Mutating a nanobody against an Actinocrispum wychmicini transcriptional activator

The site on this transcriptional activator from Actinocrispum wychmicini mixes greasy and charged chemistry. Aromatic and aliphatic side chains on its helices and loops lie among arginines and acids, so a binder has to cover the former without stranding the latter away from water or a partner. All structures and outcomes here are computed, and none comes from an experiment.

Target: MPAEFKVLGTFEVCVDGRLVDLGQVRQRSVLVVLAIDAERVVTVEQLVDRVWGERPPASARSTLYSYLSRLRRVLAGCGHAGIVRRAGGYVLTGDPLAVDLHRYRHLVTQARAAQNDAQALSLYEQARALWRGEAFAGIDTFWINRVRDAPGCSQAGRRTPSH

Starting nanobody: QVQLQESGGGLVQPGGSLRLSCAASGSPISRYIMGWYRQAPGKQRELVAAIYFSGSTEYADSVKGRFTISRDNAKNTVYLQMNSLKPEDTAVYYCTALDVFSVKLYWGQGTQVTVSS

Structure prediction before any mutation:
């Protein structure tokens, strides 16, 4: 059965209705970073920066590889999602709409394009229902906090210097 | 961008009523899907009520028929009228604004509602 990645609240991964044990908070943060950019390569340098920020420990890369190995094993039982190594980085593979953030964006886009109020209302109801609390709740890294606080263009570069 | 300030919480007897207010500043509430969430001790935040762009409303099953969400765009304020209150309604109540142009749910600081004899 496909995994569901729930980032619009406390981070959860569900398979067949059961919560998956994702380990400690820093390990969970690796998977959140990959889920935000599902189906796109996140380089090792980006992963280190996004999970540890400005001053990663000397062991950050080896720790990251250990987290990725454990997360890959966790996801191996899930069927249609996985972590795959690609050109200098890693990618969360599978249906991006299995991530509630991407489903939310999809539903909102559809709602704004809706031709009648009943259709728009239904789509906005589905989009709102994906939110269980503060986005990425329980994960407090520099990058995650910036994504949470960004004014709506989190994927685009800012005109002001980034952190 | 939008700042949310709740008021109107307090202690009330079972069967009583309270009206919560959420004053918004920095942005018009008409831009957002406005709502109320609540969090009881040891529990996760849960949706209580939402009001959509059309004015249509949504309620948690546990509060249907007892709670009413409304808004006044001219005063930039959202309300939650809570009637027939039960001890199970005891929680911190948060006003929320969902910005559909971004991935951002704005939260107020919360107001305590306590239903007790």

Numbering runs sequentially along each chain, not by an antibody scheme. In the starting model, binder I33, Y52 and F53 gather around target Y124, while binder Y37, L47, Y52 and E58 meet target R128. The binder's CDR3 loop lies across target Y104 and W131. Each variant is built on the best design so far, initially this one.

The first variant carries S102T, in CDR3, where the serine only grazes target Y104, P151 and G152. The predicted grip on the target is greatly loosened, and no reliable binding arrangement emerges. Threonine's branch may constrain the loop, but the serine's faint contacts do not explain such a loss.

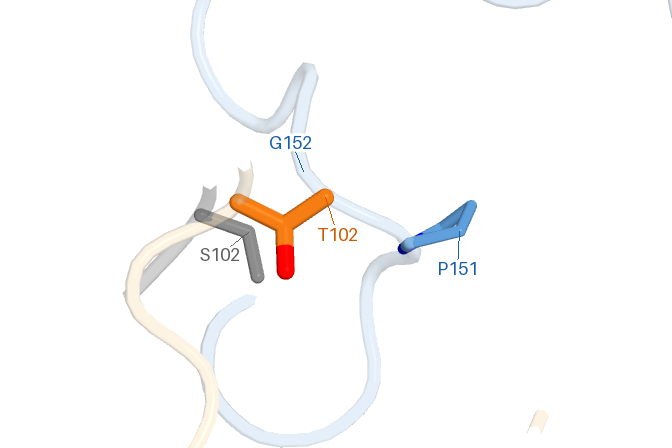
S102T near target P151 and G152, with the old side chain gray, the new one orange and target residues blue. Only one of the repeated predictions is pictured each time, with dashes for its possible hydrogen bonds; a bond that most other predictions lack is treated as absent in the text.

I33Q+S102Q changes the same serine and the CDR1 isoleucine resting on target Y124. This is predicted to be a far weaker binder, with no dependable placement. A polar amide may cover the tyrosine poorly, though either mutation could be responsible.

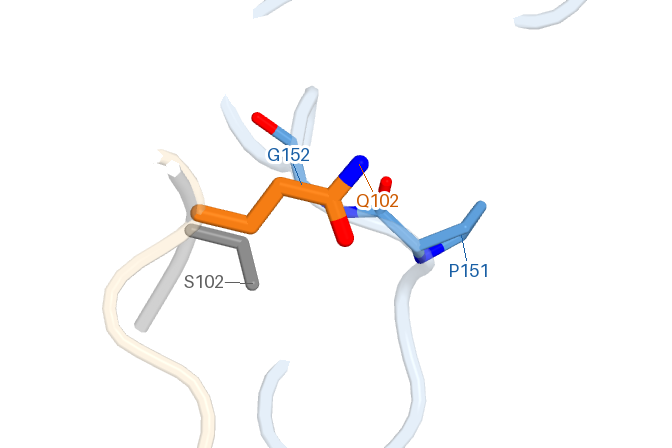
S102Q beside target P151 and G152.

In CDR2, binder F53 leans on target Y124, and in CDR3, L98 nestles among target Y104, R128 and W131. With F53A+L98I, the complex is expected to be much less stable, and its geometry is uncertain. Removing a ring and moving a branch could each spoil the nonpolar fit.

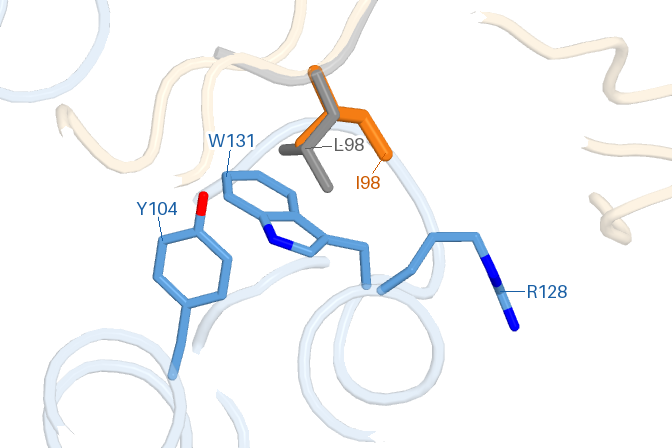
L98I among target Y104, R128 and W131.

F53D+V100K replaces that phenylalanine and the CDR3 valine touching target V108 and Y124. The best design so far remains much the better predicted binder. The variant finds no convincing position, plausibly because two charges now face a greasy patch.

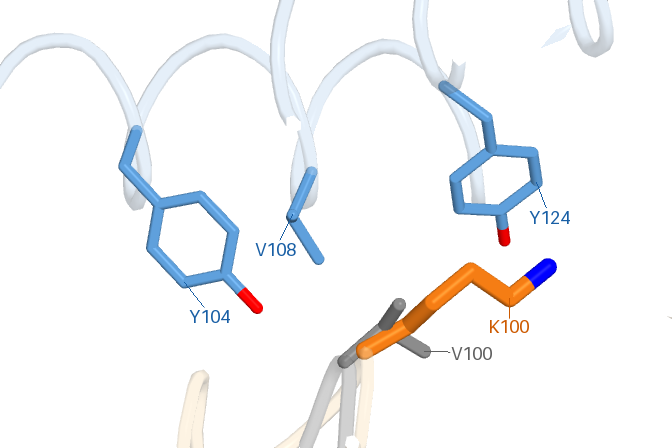
V100K with target Y104, V108 and Y124.

The binder is next altered by A50W+S102L, at a CDR2 alanine that just brushes target R128 and the lightly engaged serine. Its modelled hold weakens sharply, leaving no trustworthy arrangement. Tryptophan may crowd the groups around target R128, but the leucine's share is unknown.

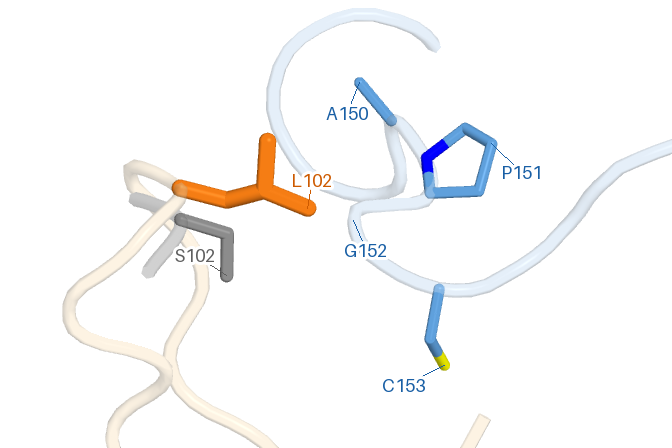
S102L alongside target A150, P151, G152 and C153.

S56W changes a CDR2 serine lying against target L121. The result is a far poorer predicted binder that cannot be placed with confidence. Although leucine is a natural partner for an aromatic ring, there may be too little room for one here.

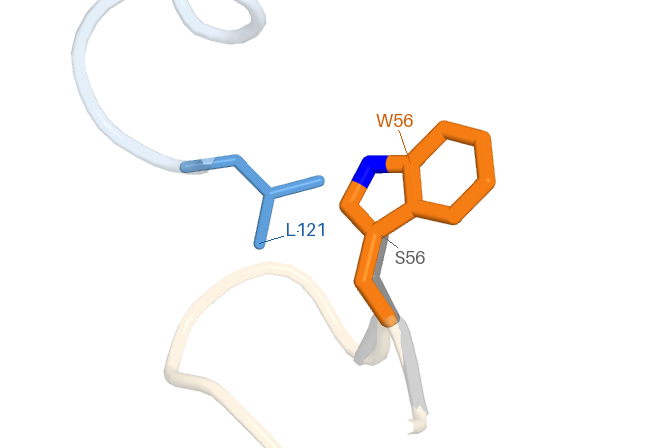
S56W next to target L121.

L98G+S102D removes the leucine set among target Y104, R128 and W131 and makes the serine near target P151 acidic. The complex is predicted to be about as stable as before. However, the nanobody sits differently, and neither new residue keeps a steady contact, so this does not show that leucine is dispensable in the original arrangement. The variant is set aside.

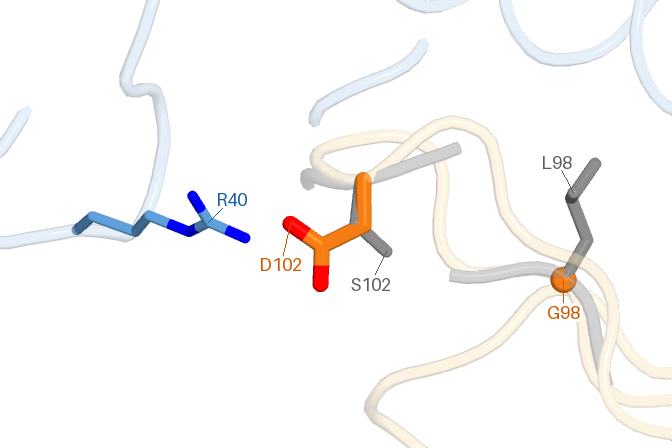
L98G+S102D, with the old binder overlaid on the new pose and target R40 drawn.

F53I+V100A shrinks two side chains that touch target Y124, the valine also meeting target V108. The starting design is expected to outperform it by a wide margin. No clear binding position survives, suggesting that these positions need sufficient bulk as well as nonpolar character, though their effects cannot be separated.

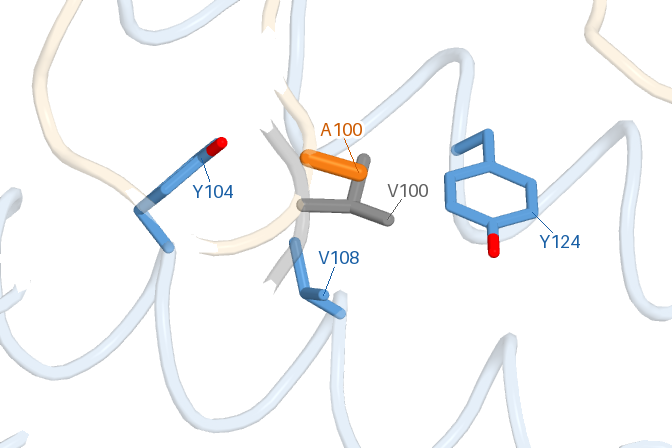
V100A facing target Y104, V108 and Y124.

S102R puts arginine in place of the serine skimming target Y104, P151 and G152. The predicted grip tightens, and this becomes the best design so far. Binder R102 hydrogen-bonds through its backbone to target Y104, donates a hydrogen bond to the backbone of target D149, and lies against target D149 and A150. Its long reach and positively charged tip probably offer what the earlier replacements could not.

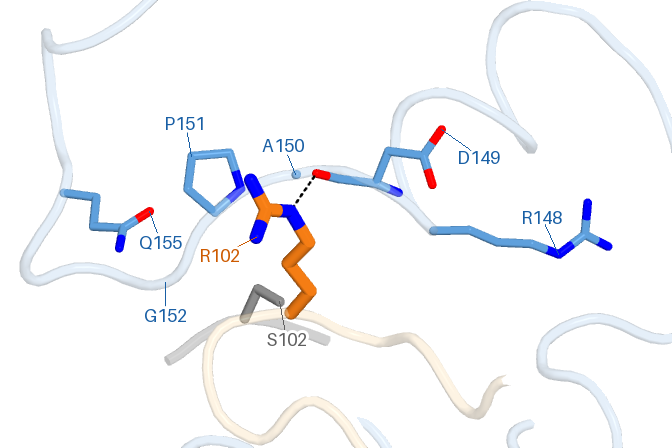
S102R along target R148, D149, A150, P151, G152 and Q155.

With R102 retained, L98F changes the leucine between target Y104, R128 and W131. The variant is computed to bind far more weakly and has no reliable placement. A broad, rigid ring probably fits this niche badly.

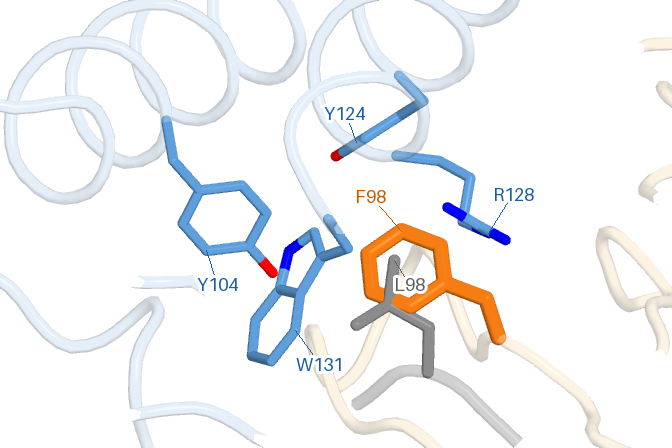
L98F among target Y104, Y124, R128 and W131.

In CDR3, binder F101 rests on target R112 and shares a backbone hydrogen bond with target G152, while binder L105 touches target W131. Given F101R+L105M, the complex is predicted to be more stable, and both mutations are kept. Binder R101 stays against target R112 despite their like charges but loses the backbone bond, and M105 still meets target W131. Binder V103 gains contact with target Y104 and R105, and binder Y37 hydrogen-bonds to target R128. The benefit may come from this wider settling, and neither mutation can claim it alone.

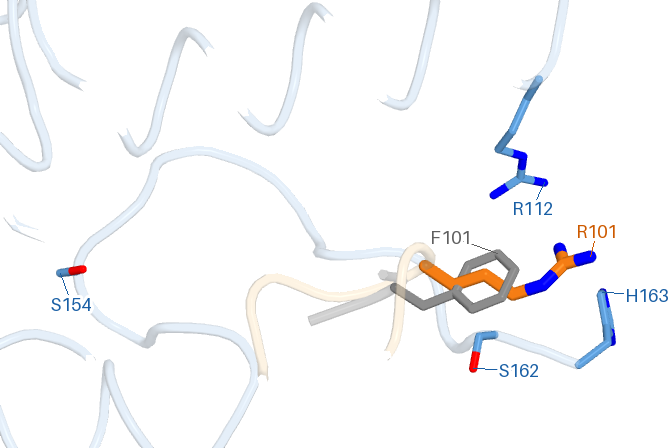
F101R with target R112, S154, S162 and H163.

Y52I+S56R alters CDR2, where the tyrosine spans target L121, Y124 and E125 and hydrogen-bonds to target R128, and the serine touches target L121. The best design so far keeps a large predicted lead. Binder R56 forms a salt bridge with target E125, but I52 retains only target L121, and binder I33 shifts from target Y124 to R128. One exposed ion pair apparently cannot replace the tyrosine's network, although the arginine may itself be unhelpful.

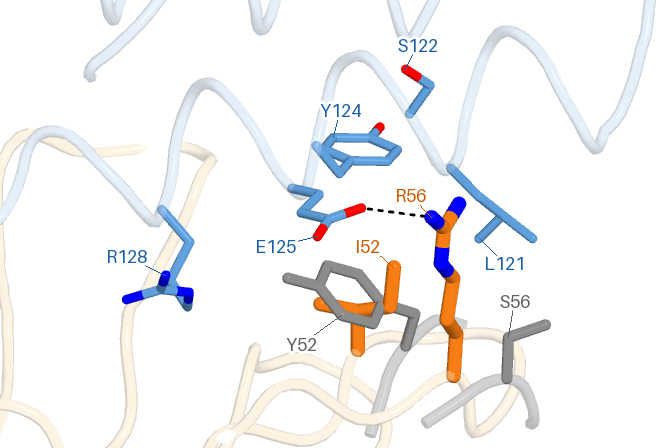
Y52I+S56R facing target L121, S122, Y124, E125 and R128.

K104R changes a CDR3 lysine that now only skirts target W131, R148 and D149. The modelled grip stays about as it was, so the mutation is not adopted. Binder R104 lies along target R148 and forms a salt bridge with target D149. Binder V103 gains a backbone hydrogen bond to target R148 but leaves target Y104 and R105, so gains and losses may cancel.

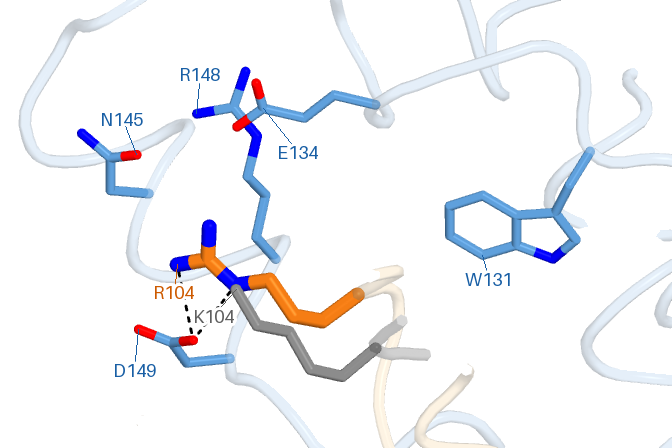
K104R near target W131, E134, N145, R148 and D149.

V103G+M105L strips the valine touching target L101, Y104, R105 and W131, and returns the methionine on target W131 to leucine. This is a much weaker predicted binder. Binder L105 keeps its contact, but G103 scarcely reaches the target, binder L98 and D99 lose target Y104, and binder V100 loses target V108. Since earlier designs accommodated the leucine, the likelier cause is glycine leaving a gap and slackening the loop.

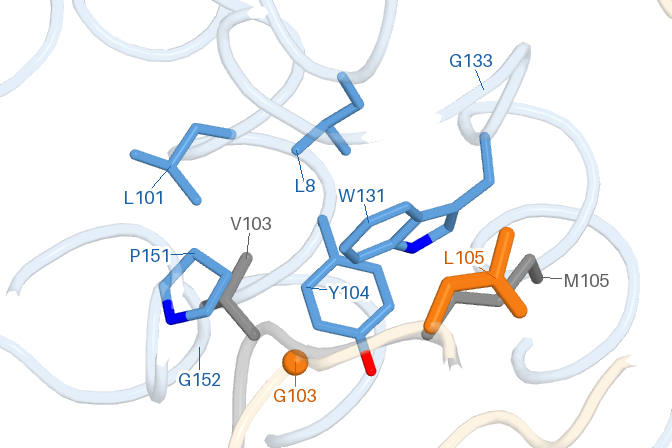
V103G+M105L with target L8, L101, Y104, W131, G133, P151 and G152.

Y52L+F53E replaces the tyrosine reaching target L121, Y124, E125 and R128 and the phenylalanine on target Y124. The complex is expected to be far less stable, with no well-defined arrangement. Losing both rings probably uncovers target Y124, and leucine cannot hydrogen-bond to target R128 as tyrosine does.

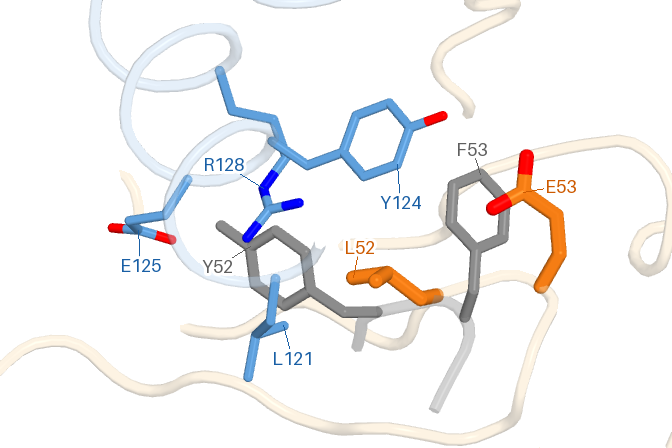
Y52L+F53E opposite target L121, Y124, E125 and R128.

S56G+K104R combines changes to the serine on target L121 and the lysine skirting target W131, R148 and D149. It is predicted to outperform the best design so far, and takes its place. Binder R104 again pairs with target D149, beside the like-charged target R148. G56 hardly meets target L121, but binder S54 now reaches target D117 and binder E58 touches target E125. Because K104R alone made little difference, the glycine seems to matter, perhaps letting CDR2 settle closer, though it may need the arginine too.

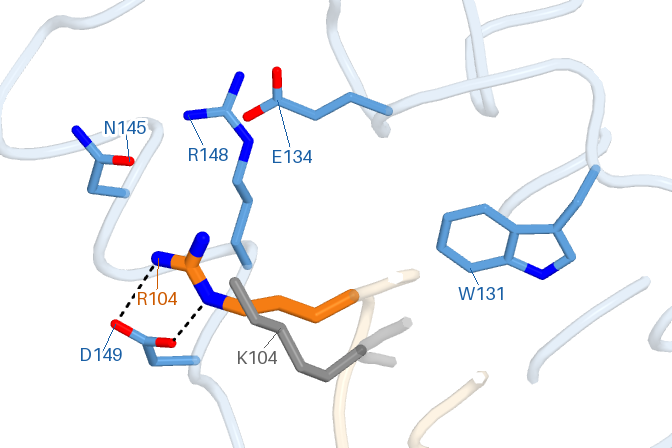
K104R beside target W131, E134, N145, R148 and D149.

I33V shortens the CDR1 isoleucine resting on target Y124. Predicted binding is essentially unchanged, and isoleucine stays. Valine makes no lasting target contact, which suggests that this touch contributes little while other residues cover the tyrosine.

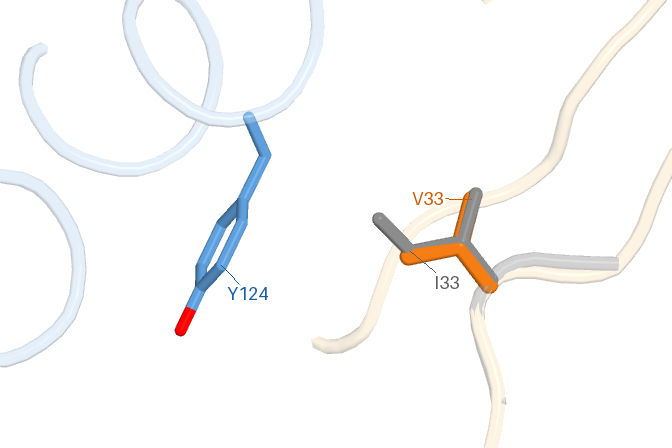
I33V near target Y124.

The best design overall carries S56G+F101R+S102R+K104R+L105M. It is predicted to bind far better than the starting nanobody, with a confidently modelled interface.

Final nanobody: QVQLQESGGGLVQPGGSLRLSCAASGSPISRYIMGWYRQAPGKQRELVAAIYFSGGTEYADSVKGRFTISRDNAKNTVYLQMNSLKPEDTAVYYCTALDVRRVRMYWGQGTQVTVSS

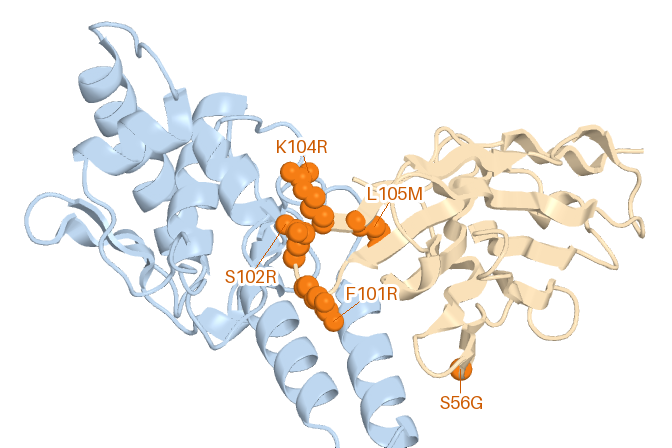
The final complex, with the target pale blue, the binder pale orange and the mutated side chains as orange spheres.

The predictions favor a closely fitted nonpolar core with polar partners around it. Binder L98, V100 and V103 cover target Y104, V108, Y124 and W131 between them, and aromatic Y52 and F53 flank target Y124. Target R128 is served by hydrogen bonds from binder Y37 and Y52 and a salt bridge with binder E58. Toward target D149, the models prefer arginine at binder position 102. They also favor two pairs on the binder: glycine at 56 with arginine at 104, and arginine at 101 with methionine at 105. Binder position 33 accepts valine or isoleucine.

The predictions argue against tryptophan at binder position 56, phenylalanine at 98 and threonine at 102. They also discourage shrinking or charging the core and giving up the CDR2 rings, although that evidence comes from paired mutations. A new salt bridge is not enough by itself to improve predicted binding, so each mutation needs judging by what happens to its neighbors' contacts as well as its own.